How can a nanobody grip a protein surface where aromatic and aliphatic side chains lie among charged and polar ones? It must cover the greasy parts while giving hydrogen-bonding partners to the polar groups it buries. The target here is peptidoglycan-recognition protein 1-like from Macrosteles quadrilineatus, possibly just one domain of it. All structures and effects on binding described below are computed, and none comes from an experiment.

Target sequence: MYRTLSTQPEKASVVSRAEWGAVEHTGNKPIRHPIIYVFLTINSHAPRCANKEECSRILRDMQDRDMKDGCTDIKYNFLIGDDGTIYEGRGWNFRPHHLDQFPSMDGQMLDFACIGNFRKELRPDAMYDAQWKLLNLGIELKYLAKHAHYW

Starting nanobody: QVKLEESGGGLVQAGGSLRLSCAASERTVSRYARAWFRQAPGAEREFVAVIGSSGRHTYYADSVKGRFTISRDNAKVTVYLQMNNLKREDTAVYFCAVSLKRFPTAYKEQYDYWGQGTQVTVSS

Here is the predicted structure of the unmutated complex.
């Protein structure tokens, strides 16, 4: 028996940088809110991961690689694992690493990634569910504009 | 110009069922998410359900989860809302909407085309 609940979107639960073992960024630039451009990356050049322990290890490896390649931090604002767990990358308050293709957008852009490569295969349903929850949370918290553009 | 036509509304007793339909005027609409919203008198239009273009991903307002089922038939460019175990609180005008966004949310501001609405009245 389902009980009647609020018409508001279900809130996302986010694994913090501290929880997955992120290191400090070296120079992330702040976002100007509200965010009006949202990008989804479905090829993060990382292996897929099925749970928090596995994904946390992969995120630490991704952050290390990105920083050795010259980035100030892991490239993305948020990342999503196979089970739909959402991980805090640069979060709501710092610009993603999205060099130069969209310079007019970079102050109000969010980039989130699915961990793995999904250019030629479907993402698990849990990733779509996480995406839905994250975007609705961002609007509820007023980080995302209600009229945001999604690429 | 996209036109959306809702049908299937009416008067039904509490505990009963209705099936709403939303037909689109252009085949290209099958590429996009389709949603149902509803509006009771004096209230803001509120999210009910959304279905992705493939028909595979559906999301519901908590108030209707388990009672309502959204589905689509892309050959007919039509989306349905099966409403079971209807309650007085479900009384509203139900609107079909299309979002041109790649990833729409539960917020009405992300929907670009709207139907005229169909009245659902649930009596005791």
């Amino acid at each position: 028996m389902y009980r009647t609940l609020s018409t508001q979107p279900e809130k996302a639960s986010v694994v913090s940088r501290a929880e997955w073992g992120a290191v400090e960024h070296t120079g992330n630039k702040p976002i100007r809110h509200p965010i009006i451009y949202v990008f989804l990356t479905i090829n993060s050049h990382a292996p897929r991961c099925a749970n928090k322990e596995e994904c946390s290890r992969i995120l630490r490896d991704m952050q290390d690689r990105d920083m050795k390649d010259g980035c100030t931090d892991i490239k993305y604002n948020f990342l999503i694992g196979d089970d739909g767990t959402i991980y805090e990358g640069r979060g709501w308050n710092f610009r993603p690493h999205h060099l130069d293709q969209f310079p007019s957008m970079d102050g109000q852009m969010l980039d989130f990634a699915c961990i793995g490569n999904f250019r030629k295969e479907l993402r698990p349903d849990a990733m779509y569910d996480a995406q839905w929850k994250l975007l609705n949370l961002g609007i509820e918290l007023k980080y995302l504009a209600k009229h945001a553009h999604y690429w | 110009q996209v036109k959306l036509e809702e049908s299937g509304g009416g008067l039904v007793q509490a505990g009963g069922s209705l099936r709403l339909s939303c037909a689109a005027s252009e085949r290209t609409v099958s590429r996009y998410a389709r949603a149902w919203f509803r509006q009771a008198p004096g209230a803001e239009r509120e999210f009910v359900a959304v279905i992705g273009s493939s028909g595979r991903h559906t999301y519901y307002a908590d108030s209707v989860k388990g009672r309502f089922t959204i589905s689509r038939d892309n050959a007919k460019v039509t989306v349905y809302l099966q409403m079971n175990n209807l309650k007085r609180e479900d009384t509203a005008v139900y609107f079909c909407a299309v979002s041109l966004k790649r990833f729409p949310t539960a917020y009405k501001e992300q929907y670009d085309y709207w139907g005229q609405g169909t009245q659902v009245t649930v009596s005791s």

Numbering runs sequentially along each chain and follows no antibody scheme. The site combines a helical surface, bearing target Asp125, Tyr128, Asp129, Trp132, Leu135, Asn136 and Ile139, with loops including the stretch from Lys146 to Tyr150. The nanobody's CDR2 loop meets the Asp125 end, its CDR3 loop reaches toward Lys146, and both touch Trp132.

## Positions 52 and 105

What happens when the binder takes Gly52→Arg in CDR2 and Thr105→Val in CDR3? The pair is expected to help. Gly52 has no steady contact, whereas arginine rests against target Tyr128, despite the like charge of target Arg123 nearby. Val105 keeps threonine's contacts with target Leu135 and Asn136 and trades Ile139 for Trp132. Better coverage of the aromatic rings may explain the gain, though neither swap can claim it alone. Both carry forward.

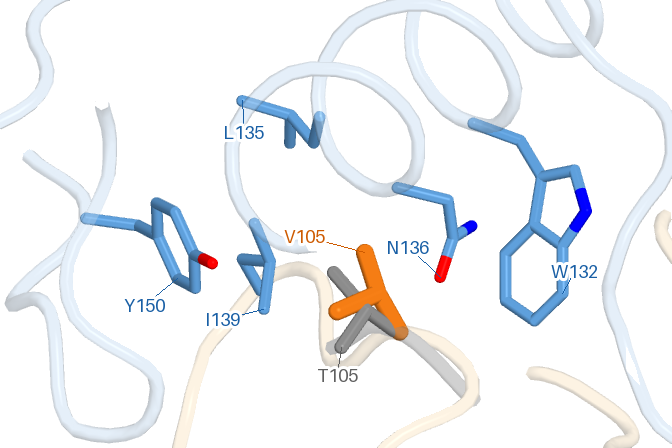
Thr105→Val, with the old side chain gray, the new one orange, and target residues including Trp132, Leu135 and Asn136 blue. Throughout, dashed lines are the polar contacts of just the one model drawn; the text counts only contacts that most of the models share.

## Positions 102 and 103

How does CDR3 respond to Arg102→Leu with Phe103→Asn? This variant is expected to hurt badly, and it cannot be placed reliably on the target. Binder Arg102 only grazes target Tyr150 and Trp151, but Phe103 lies against target Tyr128, Gln131 and Trp132. Losing that ring is the likelier cause, since a small amide cannot cover the same surface.

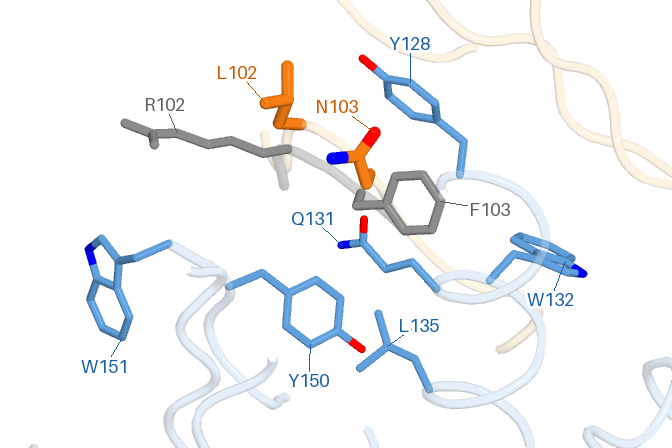
Phe103→Asn and Arg102→Leu near target Tyr128, Gln131, Trp132 and Tyr150.

## Position 106

What does Ala106→Leu do in CDR3? On its own, it is expected to hurt severely, leaving no trustworthy model of the complex. The binder's alanine nestles against target Pro9 and Trp132 while its backbone hydrogen-bonds to target Asn136. A backbone held that close probably leaves too little room for leucine.

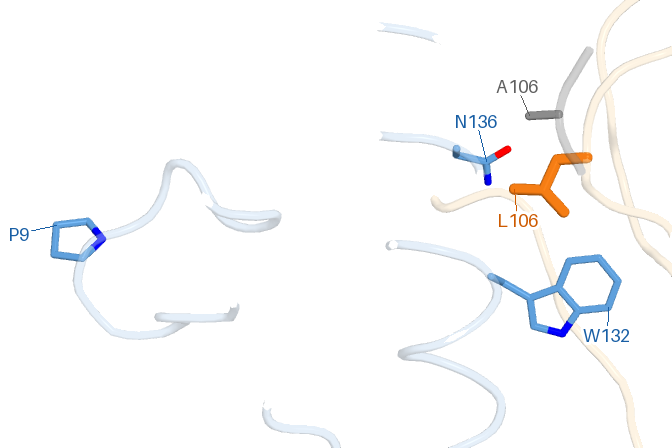
Ala106→Leu beside target Pro9, Trp132 and Asn136.

## Positions 50 and 103

What if Phe103→Asn is paired with Val50→Leu in CDR2? The combination is expected to hurt greatly. Binder Leu50 touches target Trp132 as valine does, but Asn103 gives up target Tyr128 and Trp132 and only brushes Gln131 and Tyr150. The salt bridge from binder Arg56 to target Asp125 also disappears. Suspicion again falls on the missing ring, although leucine may contribute.

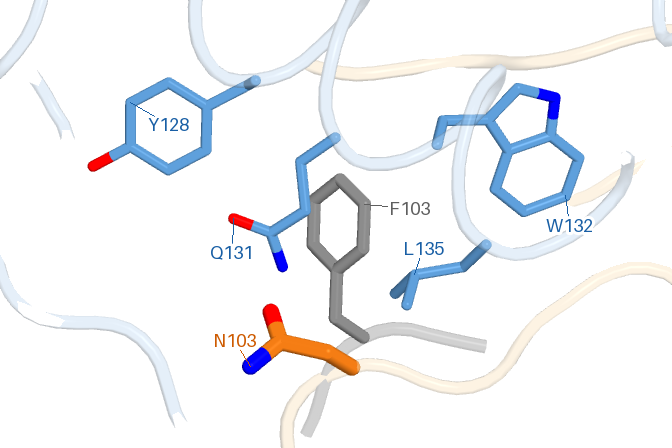
Phe103→Asn near target Tyr128, Gln131, Trp132 and Leu135.

## Positions 59 and 109

How do Tyr59→Asp in CDR2 and Glu109→Val in CDR3 fare? They are expected to hurt heavily, and the binding geometry becomes uncertain. Binder Tyr59 hydrogen-bonds to target Asp129 and the Tyr128 backbone while leaning on Trp132. Aspartate is shorter and would bring negative charge toward Asp129. Valine, meanwhile, removes the binder's acid beside target Lys146, so either swap could be responsible.

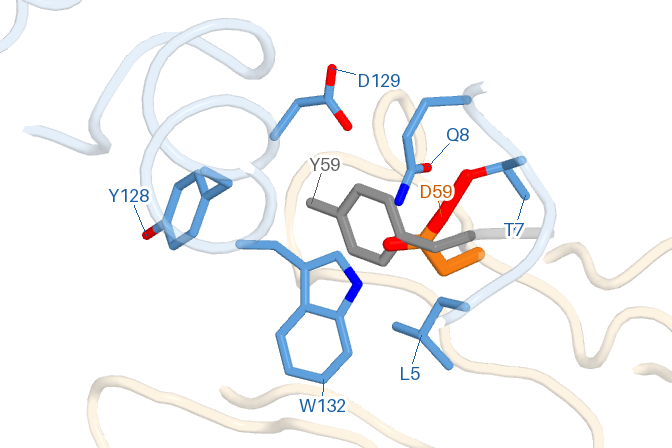
Tyr59→Asp near target Tyr128, Asp129 and Trp132.

## Position 110

What follows from Gln110→Ser in CDR3? This single swap is expected to help. The binder's glutamine hydrogen-bonds to target Tyr150 and the Lys146 backbone, while serine hardly reaches Lys146. The nanobody shifts: its His57 settles against target Asp125, its Arg102 bonds to the target's Trp151 backbone, and its Phe103 trades target Tyr128 and Trp132 for Leu40. These contacts do not clearly explain the gain, though a shorter side chain may permit a better seating. Ser110 joins the best design so far.

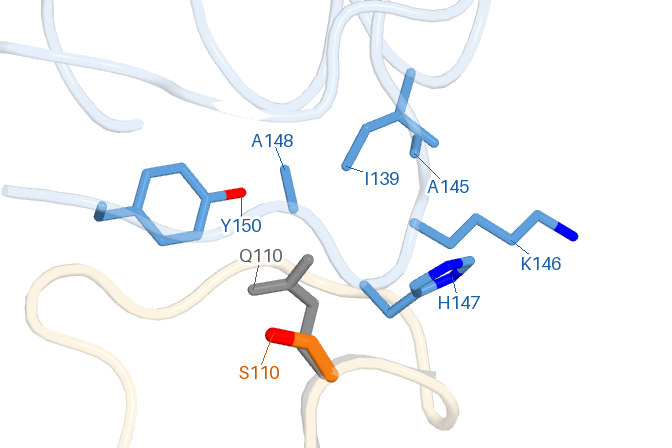
Gln110→Ser beside target Lys146, Ala148 and Tyr150.

## Positions 59 and 109 again

What is the effect of Tyr59→Arg with Glu109→Ser? The two are expected to hurt sharply, with no dependable placement of the nanobody. Arginine could in principle pair with target Asp129, but it may not reproduce the way tyrosine both hydrogen-bonds and lies against target Trp132. Binder Glu109, next to target Lys146, is lost too, which again blurs the cause.

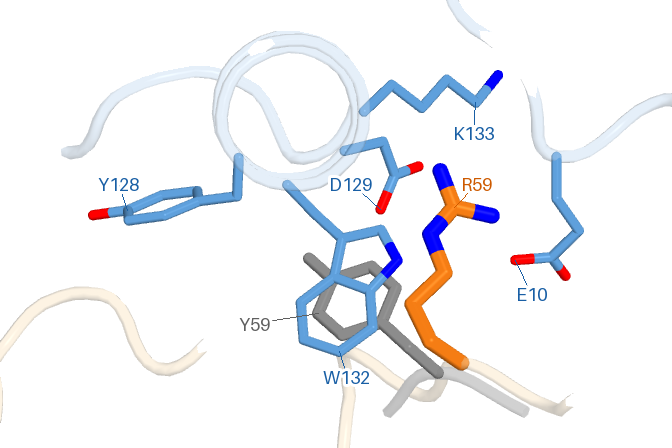
Tyr59→Arg near target Tyr128, Asp129, Trp132 and Lys133.

## Positions 57 and 105

Where do His57→Asn in CDR2 and Val105→Ser in CDR3 lead? Together they are expected to help. Binder Asn57 retains histidine's hydrogen bond to target Asp125 and its contact with Tyr128. Ser105 touches target Leu135 but releases Asn136 and Ile139. As the nanobody shifts, its Phe103 regains target Trp132, its Lys101 moves from target Tyr150 to His149, and its Glu109 meets target His147. The benefit may lie in this resettling, and both swaps are kept.

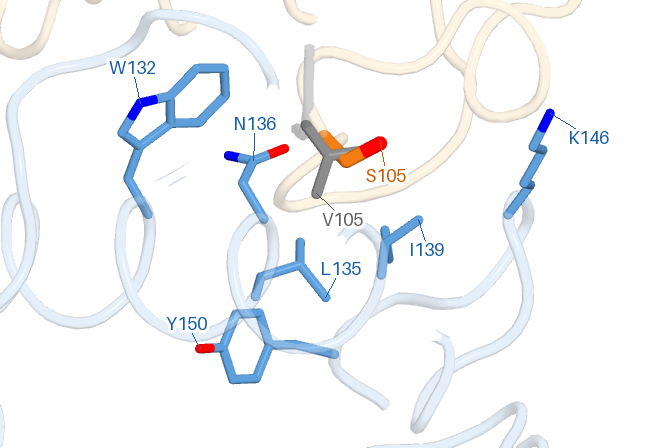
Val105→Ser near target Trp132, Leu135, Asn136 and Ile139.

## Positions 103 and 110

What comes of Phe103→Glu with Ser110→Leu? This pairing is expected to hurt a great deal, and no convincing complex emerges. Binder Phe103 now sits against target Gln131, Trp132 and Tyr150, where a carboxylate would probably be costly to bury. Leucine also adds bulk where serine only skims target Lys146 and Ala148.

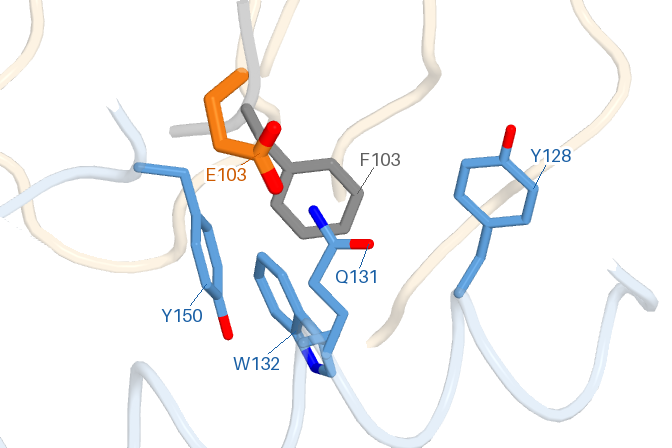
Phe103→Glu, laid onto the earlier design's pose, near target Gln131, Trp132 and Tyr150.

## Positions 103 and 105

How does the binder take Phe103→Ser with Ser105→Lys? The swaps are expected to hurt substantially, leaving its position unresolved. Serine cannot span the surface that phenylalanine covers on target Trp132 and Tyr150, and lysine introduces a long, charged chain beside target Leu135. Either mismatch could account for the result.

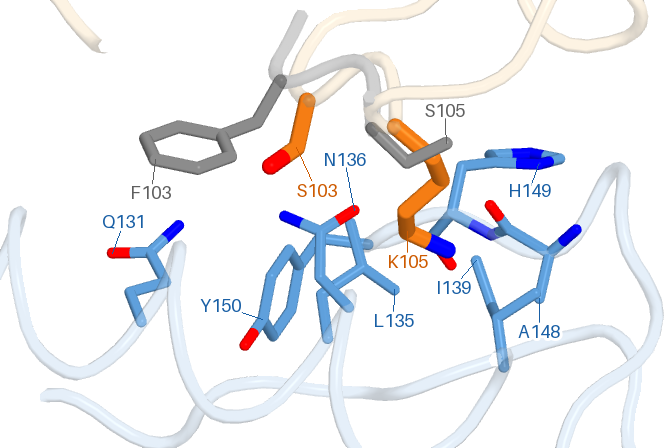
Phe103→Ser and Ser105→Lys, laid onto the earlier design's pose, near target Gln131, Leu135 and Tyr150.

## Positions 59 and 107

What about Tyr59→Leu in CDR2 alongside Tyr107→His in CDR3? The variant is expected to hurt badly and yields no reliable binding arrangement. Leucine is greasy enough for target Trp132, but its side chain cannot hydrogen-bond to Asp129 or the Tyr128 backbone. Histidine offers target Ile139 a smaller, more polar ring than binder Tyr107 does. Both losses may matter.

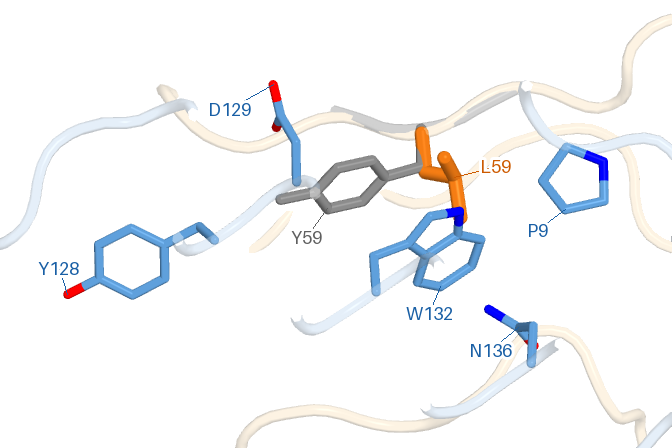
Tyr59→Leu, laid onto the earlier design's pose, near target Tyr128, Asp129 and Trp132.

## Positions 52 and 104

What results from Arg52→Ile in CDR2 and Pro104→Ile in CDR3? They are expected to hurt greatly. Binder Ile52 still touches target Tyr128. Pro104 only grazes target Trp132 and Leu135, whereas Ile104 presses against Tyr128 and Trp132 and makes a backbone hydrogen bond to Gln131. However, the nanobody shifts, and its Asn57 leaves target Tyr128 and bonds to the backbone of Asp125 in place of the side chain. The new contacts may come at the expense of the overall fit.

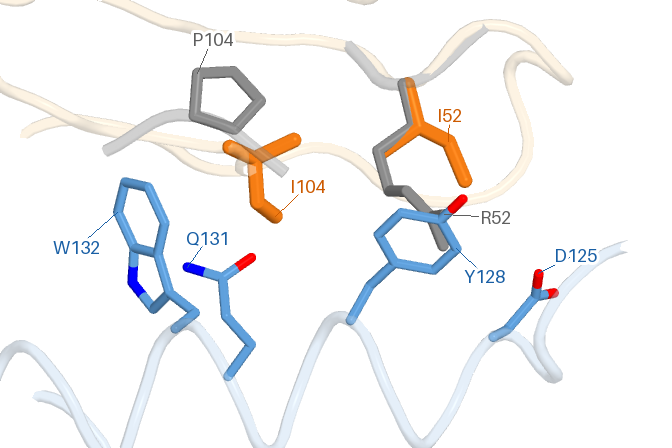
Pro104→Ile and Arg52→Ile, with the old binder laid onto the new pose, near target Asp125, Tyr128, Gln131 and Trp132.

## Position 104

What does Pro104→Met do by itself? It is expected to hurt. Methionine reaches target Tyr128 and Trp132, and in the shifted complex binder Arg52 gains a salt bridge to target Asp125. Yet binder Asn57 loses its hydrogen bond to that aspartate, and Phe103 loses target Trp132. As with isoleucine, the larger side chain seems to displace useful contacts, and proline's rigidity may also help shape the loop.

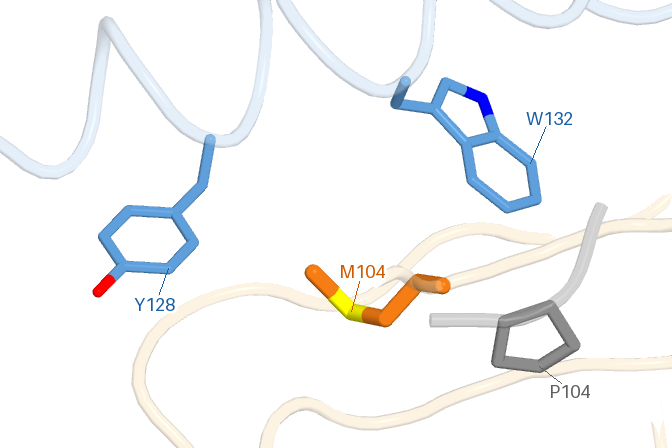
Pro104→Met beside target Tyr128 and Trp132.

## Positions 57 and 105 again

How do Asn57→Ser and Ser105→Ala compare with the best design so far? They are expected to hurt considerably. Binder Ser57 makes no hydrogen bond to target Asp125 and scarcely reaches Tyr128, while Ala105 preserves the contact with target Leu135. That points to position 57, where histidine and asparagine both reach the aspartate, though the swaps are not tested separately.

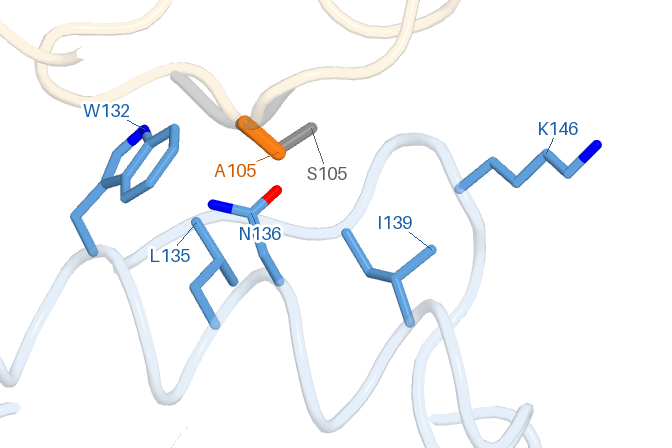
Ser105→Ala near target Trp132, Leu135 and Asn136.

## Positions 107 and 110

What happens with Tyr107→Pro and Ser110→Met in CDR3? The pair is expected to hurt severely, and the model finds no secure way to seat the nanobody. Proline removes the binder ring lying on target Ile139 and constrains the backbone. Methionine restores a long side chain near target Lys146 and Ala148. Either could disturb the loop.

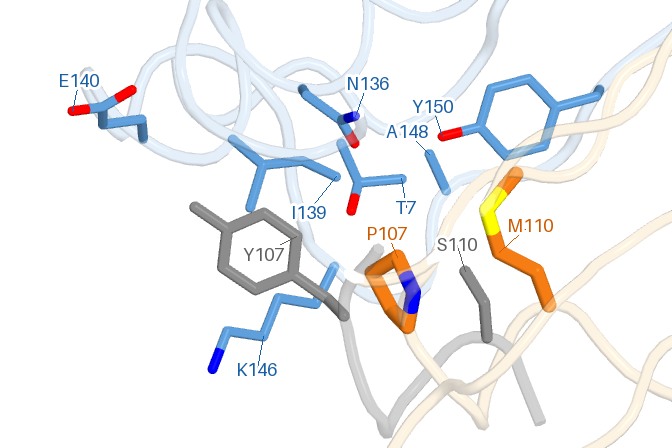
Tyr107→Pro and Ser110→Met near target Ile139, Lys146, Ala148 and Tyr150.

## What the target wants

The best design overall carries Gly52→Arg, His57→Asn, Thr105→Ser and Gln110→Ser. Its modelled interface is confident, and it is predicted to bind far better than the starting nanobody.

Final nanobody: QVKLEESGGGLVQAGGSLRLSCAASERTVSRYARAWFRQAPGAEREFVAVIRSSGRNTYYADSVKGRFTISRDNAKVTVYLQMNNLKREDTAVYFCAVSLKRFPSAYKESYDYWGQGTQVTVSS

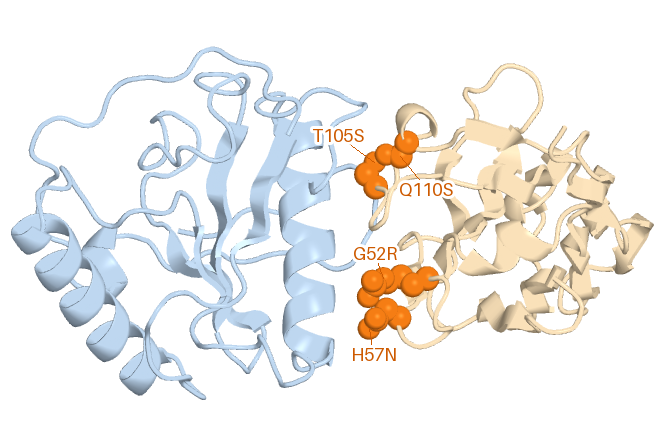
The final complex, with the target pale blue, the binder pale orange, and side chains that differ from the start as orange spheres.

The predictions favor surrounding target Trp132 with binder Phe47, Val50, Tyr59, Phe103 and Ala106. They favor an aromatic ring at binder position 103 and a tyrosine at 59, which also satisfies target Asp129, although replacements at both positions always come with a second swap. At target Asp125 and Tyr128, the preferred arrangement is a salt bridge from binder Arg56, a hydrogen-bond donor with enough reach at 57, and Arg52 against the ring.

In CDR3, the predictions favor alanine at 106 and serine at 110, along with proline at 104 and a compact residue such as serine at 105. Binder Tyr107 on target Ile139 and Glu109 beside target Lys146 seem worth retaining, on less direct evidence. Avoid extra bulk at 104, 106 and 110, and polar replacements for Phe103. Added contacts are no guarantee of a better predicted interface when they pull the nanobody away from those it already has.